Target, a phosphotyrosine protein phosphatase I domain-containing protein from the Terrabacteria group: MMKTVVFLCPHNAAKSVIAKAYFDKLIDEKKLDFVATSSGTEPGKAVSPQVVQLMNEENIDVSHHVPRSVTTEELQSAWKIVSLGCDVNKLGSFREKMEAWDDIPPPSHDLIGARDAIRCRIETLVEEIEPT

Starting minibinder: SLRARARAVVERVFEERLGTARNLDRYLDEFLAWLARYGIRLENLEDEGIAGVFEIFLEERSR

Predicted starting complex, target first:
Amino acid sequence: MMKTVVFLCPHNAAKSVIAKAYFDKLIDEKKLDFVATSSGTEPGKAVSPQVVQLMNEENIDVSHHVPRSVTTEELQSAWKIVSLGCDVNKLGSFREKMEAWDDIPPPSHDLIGARDAIRCRIETLVEEIEPT
Amino acid sequence: SLRARARAVVERVFEERLGTARNLDRYLDEFLAWLARYGIRLENLEDEGIAGVFEIFLEERSR
Repeated sequence: MMKTVVFLCPHNAAKSVIAKAYFDKLIDEKKLDFVATSSGTEPGKAVSPQVVQLMNEENIDVSHHVPRSVTTEELQSAWKIVSLGCDVNKLGSFREKMEAWDDIPPPSHDLIGARDAIRCRIETLVEEIEPT
Repeated sequence: SLRARARAVVERVFEERLGTARNLDRYLDEFLAWLARYGIRLENLEDEGIAGVFEIFLEERSR
């Protein structure tokens, strides 16, 4: 049975998009039985153009993604919820499966630093879920 | 054509934001160049995606 990881940030236009992109890449490479979604609490109009440009340098096209609101159904079905800068109090009934990454710099201030921090966190997460 | 498709999608957004269709083709040319600068491939976008990224373009242009 496939387990779902939900990557959640406010706008679903930068942090959660980057996180899902790296997670999908590693899960595909390692053939793990996981899937990922990304969504927002206050979705923006499109993926940040700077994020699209950055991820293109790694041959990952995220430009097709349209930011969308997180749903209760998505959170209920999640195996794990990763919060990237969302107000955790709004997710109170799902806290048990929630992991907050509060150390990610705002992409508007430090896009490269945000990307690098997210990649490192994703690598750690995938190592934790791999069979030993 | 990709330009004609983009024009059809963004025309409504443009008129709503600017109150007229005047200069739409100039803005469209600027938009297409802007997409290329960021490596955003128009052919990979659904209509909703084109409209959304055009709104970001307009916001960026107005600064």

All structures and outcomes described here were predicted by computation rather than measured.

In trial 1, the complex carrying V53Q was predicted to be far more stable than the starting one. V53, in binder helix 3, had only grazed target A46. Glutamine packed against A46 and hydrogen-bonded to the backbone of target V47, suggesting that its longer, polar side chain suited this loop. The variant became the parent sequence.

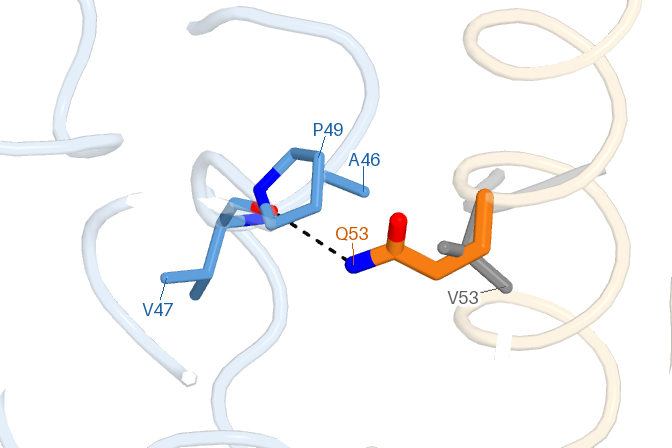
V53Q beside target A46, V47 and P49, with the old side chain in gray, the new one in orange and target residues in blue. Throughout, dashed lines are the polar contacts of just the one model drawn; a bond that most other predictions lack is treated as absent in the text.

The result for R37L in trial 2 was likely worse binding, and R37 was retained. Both residues at this helix 2 position made a backbone hydrogen bond to target Q53, so the contacts did not explain the decline.

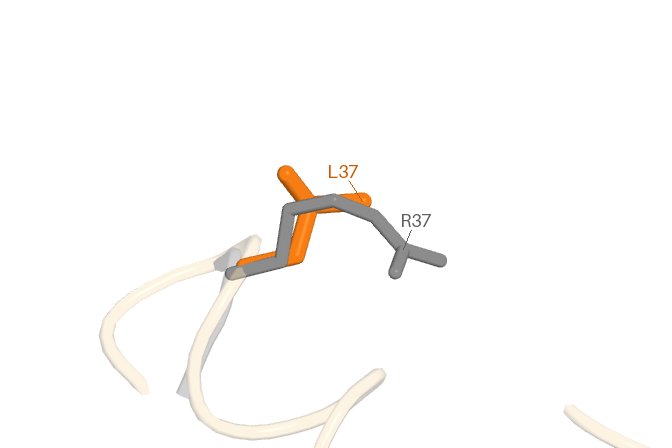
R37L, with no target residue near enough to be drawn.

In trial 3, I56V was predicted to be about equivalent to the parent sequence and was not adopted. I56, in helix 3, had rested against target A46 and P49. Valine, one carbon smaller, kept only the P49 contact, at no evident cost in this background.

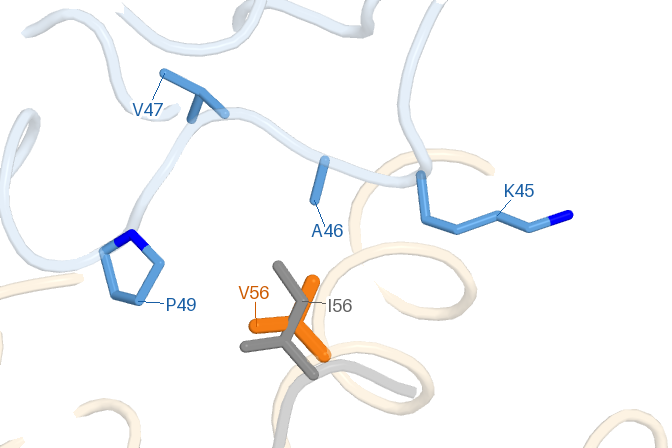
I56V beside target K45, A46, V47 and P49.

With Q53W in trial 4, the modelled complex appeared far less stable, and glutamine was kept. Tryptophan spread across target A46, V47, S48, P49, V52 and S63, and hydrogen-bonded to the backbone of S63 instead of V47. Binder I56 also shifted from target A46 to K45. The wider contact apparently could not replace glutamine's fit and its bond to V47.

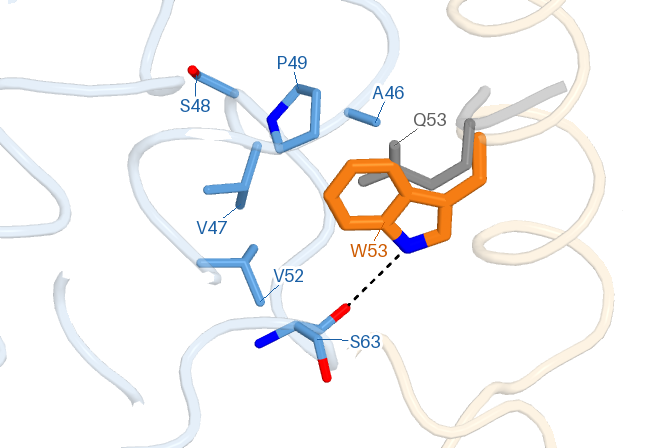
Binder Q53W among target A46, V47, S48, P49, V52 and S63.

For Y38Q/E59W in trial 5, the prediction was much worse binding, and the pair was discarded. Y38, in helix 2, had lain against target P49, Q50 and Q53, while E59, in helix 3, had formed a salt bridge with target K45. The variant could not be placed reliably on the target. Loss of the aromatic ring, the charge pair or both may have been responsible.

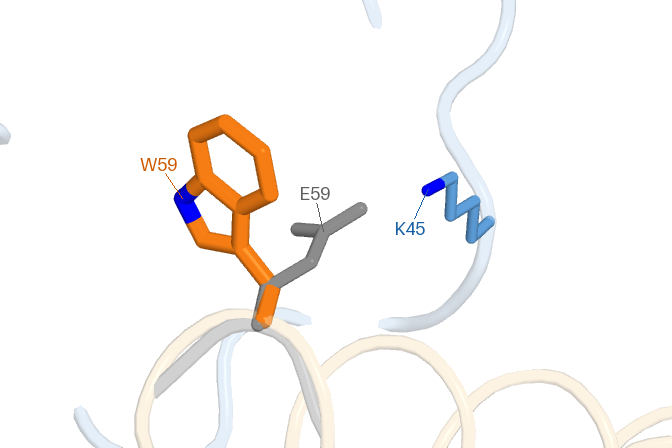
E59W near target K45, with the variant overlaid on the parent's pose.

Relative to the parent sequence, F14M in trial 6 was predicted to bind more strongly and was carried forward. Neither residue at this helix 1 position touched the target consistently, so the contacts left the gain unexplained.

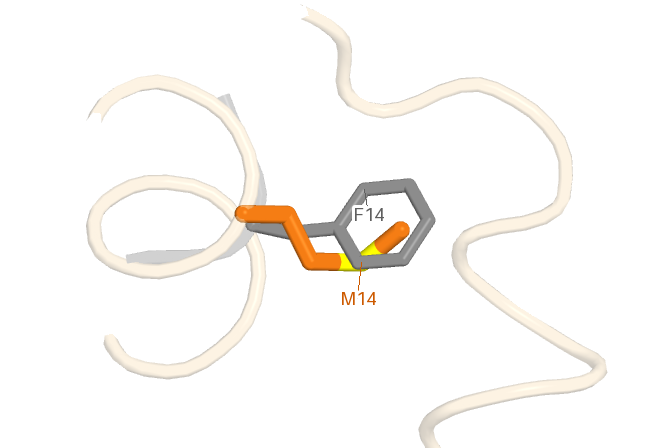
F14M, with no target residue close enough to be shown.

In trial 7, the complex carrying W34I was computed to be far less stable, and the substitution was rejected. W34, in helix 2, had packed against target P49. Isoleucine made no persistent target contact, and binder Y38 lost its hydrogen bond to target Q50. Aromatic faces pack well against proline rings, an arrangement that a branched aliphatic side chain probably could not reproduce.

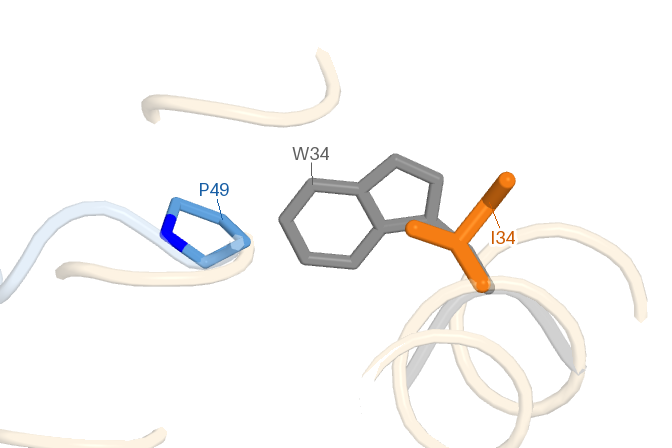
W34I beside target P49.

Trial 8, W34F, gave essentially no change in predicted binding, and the parent sequence stood. Phenylalanine preserved the packing against target P49. Together with trial 7, this suggested that position 34 needed an aromatic ring, though not necessarily one as large as tryptophan's.

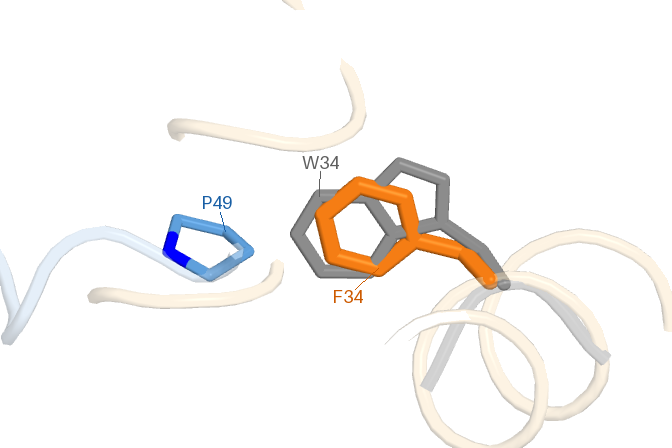
W34F beside target P49.

Compared with the parent sequence, G52E/Q53V in trial 9 was far weaker in predicted binding and was dropped. In helix 3, G52 had lightly touched target K45 and A46, and Q53 had bonded to the target V47 backbone. The variant had no dependable binding geometry. Reversing trial 1 probably contributed, but the effect of the glutamate could not be separated.

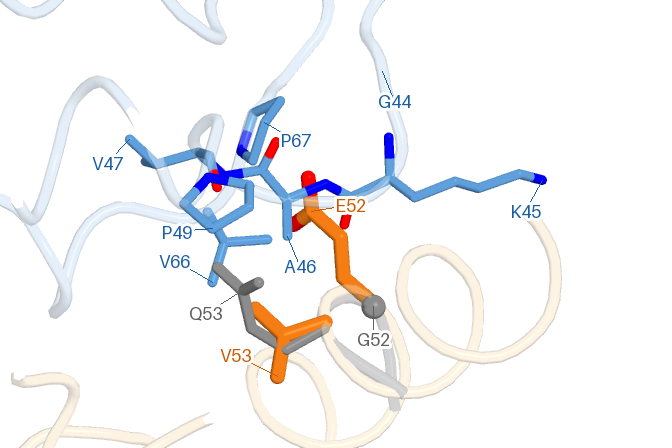
G52E/Q53V overlaid on the parent's pose, near target residues including K45, A46, V47 and V66.

When I56V was tested again in trial 10, the modelled complex appeared less stable, and isoleucine stayed. Valine again kept the contact with target P49 and lost that with A46. The parent sequence now contained M14, but the contacts did not show why the outcome differed from trial 3.

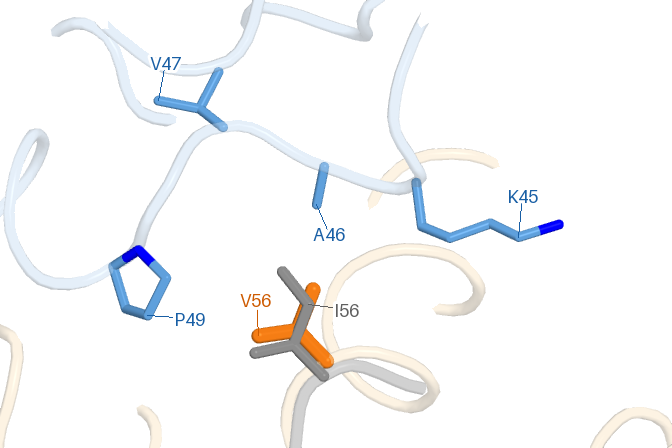
I56V with target K45, A46, V47 and P49.

The outcome for N44S in trial 11 was likely worse binding, so N44 remained. This binder loop residue had hydrogen-bonded to target D61 and engaged target H64 through packing and a backbone hydrogen bond. Serine, presumably too short, only brushed D61, S63 and H64, and binder L45 lost its packing against S63. A new salt bridge between binder R41 and target D61 apparently did not compensate.

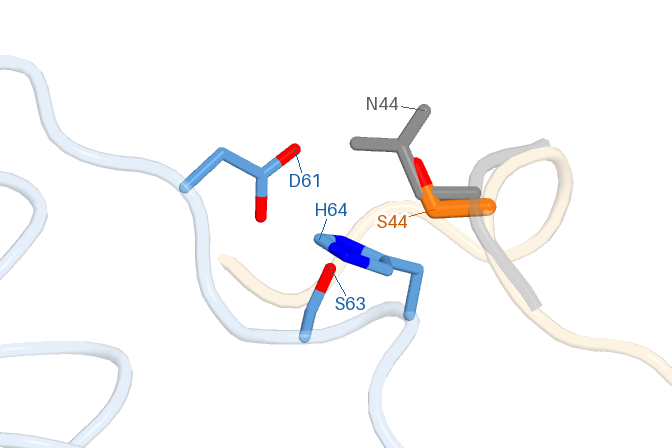
N44S beside target D61, S63 and H64.

In trial 12, Y38Q/Q53F was predicted to bind far more weakly than the parent sequence and was set aside. Y38 had packed against target P49, Q50 and Q53 and hydrogen-bonded to Q50, while binder Q53 had engaged target A46 and V47. No reliable complex emerged for the variant. Glutamine lacked tyrosine's ring and phenylalanine lacked glutamine's hydrogen-bonding amide, so either substitution could have been costly.

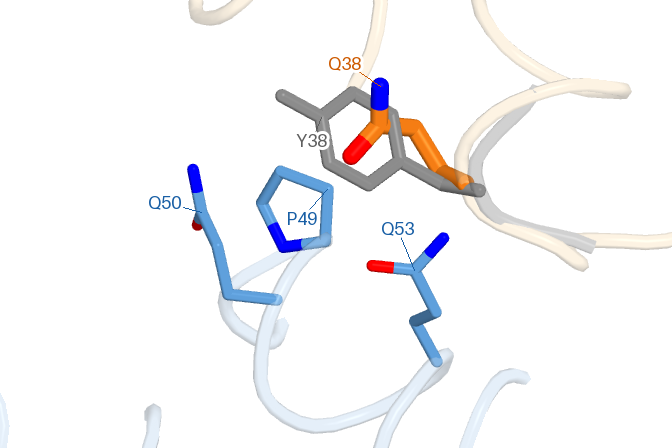
Y38Q near target P49, Q50 and Q53, with the variant superimposed on the parent's pose.

Carrying E48Y in trial 13, the complex was predicted to be far less stable, and glutamate was retained. E48, in helix 3, had packed against target V66, whereas the variant's position on the target was uncertain. A rigid ring may have been too bulky for a site that accommodated flexible glutamate, although the lost charge could also have mattered.

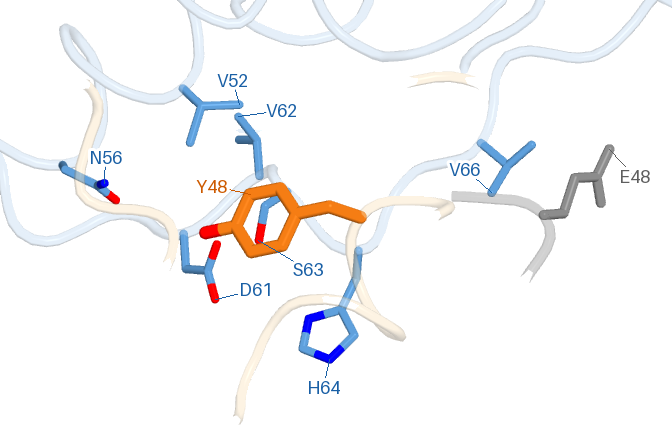
E48Y overlaid on the parent's pose, near target residues including D61, S63, H64 and V66.

For W34F/E46S in trial 14, the prediction was better binding, and both substitutions entered the parent sequence. F34 maintained the packing against target P49. In the binder loop, E46 had made no lasting target contact, while serine lightly touched target V66. Because W34F alone had been neutral in the same background, the gain probably depended on E46S, by itself or with F34, though so faint a contact hardly explained it.

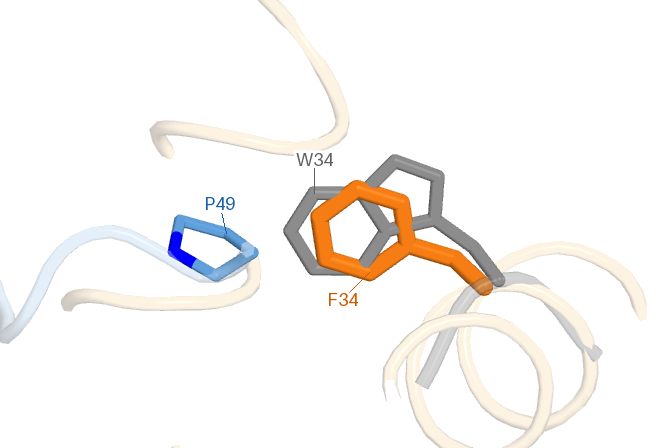
W34F next to target P49.

Against the new parent sequence, G49Y in trial 15 gave far weaker predicted binding and was not kept. G49, in helix 3, had just reached target V66, and the variant could not be positioned with confidence. Glycine's lack of a side chain probably allowed a close approach to the target loop that tyrosine obstructed.

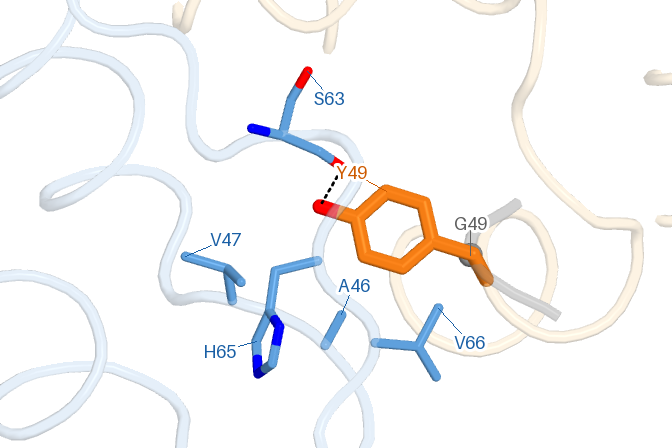
G49Y among target A46, V47, S63, H65 and V66.

In trial 16, the modelled complex carrying E48F/G52M appeared far less stable, leaving the parent sequence unchanged. Binder E48 had rested on target V66, and G52 had skimmed target K45 and A46. The variant had no well-defined binding mode. Added bulk along helix 3 may have crowded the target, but neither substitution was tested alone.

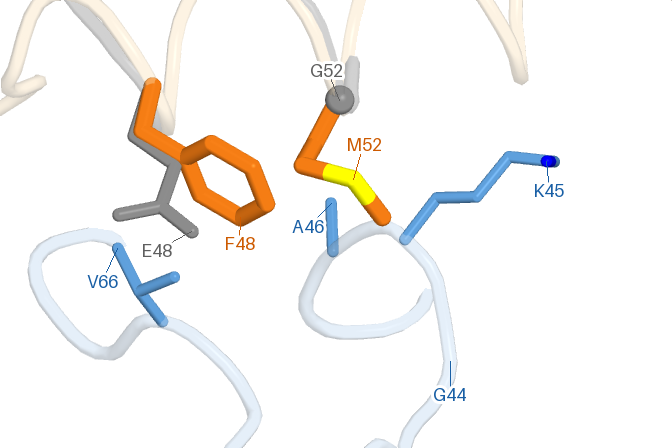
E48F/G52M superimposed on the parent's pose, beside target G44, K45, A46 and V66.

The best design of the series, F14M/W34F/E46S/V53Q, ranked far above the starting sequence and had a confidently predicted interface: SLRARARAVVERVMEERLGTARNLDRYLDEFLAFLARYGIRLENLSDEGIAGQFEIFLEERSR

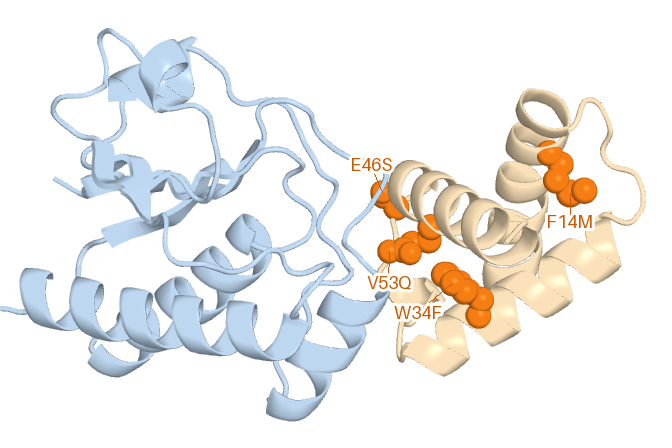
The whole final complex, with the target in pale blue, the binder in pale orange and side chains differing from the start as orange spheres.

Overall, the predictions favored a binder that surrounded target P49 with nonpolar surface and hydrogen-bonded to the nearby loops. The packing came from an aromatic residue at binder position 34, either tryptophan or phenylalanine, together with Y38, I40 and I56. Amide side chains were preferred at two polar sites: glutamine at position 53 for the target V47 backbone, and asparagine at position 44 for target D61. In the final model, binder Y38 also hydrogen-bonded to target Q50, and R37 and G39 made backbone hydrogen bonds to target Q53 and N56. Binder L45, E48 and E55 lay against target S63, V66 and K45, respectively. M14, R37 and, alongside F34, S46 were favored in the binder for reasons the contacts left unclear.

The predictions argued against isoleucine at binder position 34, valine or tryptophan at 53, and shorter side chains at 44 and, less consistently, 56. They also disfavored tyrosine at 48 or 49. Every variant that replaced Y38 or G52 fared far worse, although each carried a second substitution. Along helix 3, a close fit and a well-placed hydrogen bond appeared to matter more than added bulk.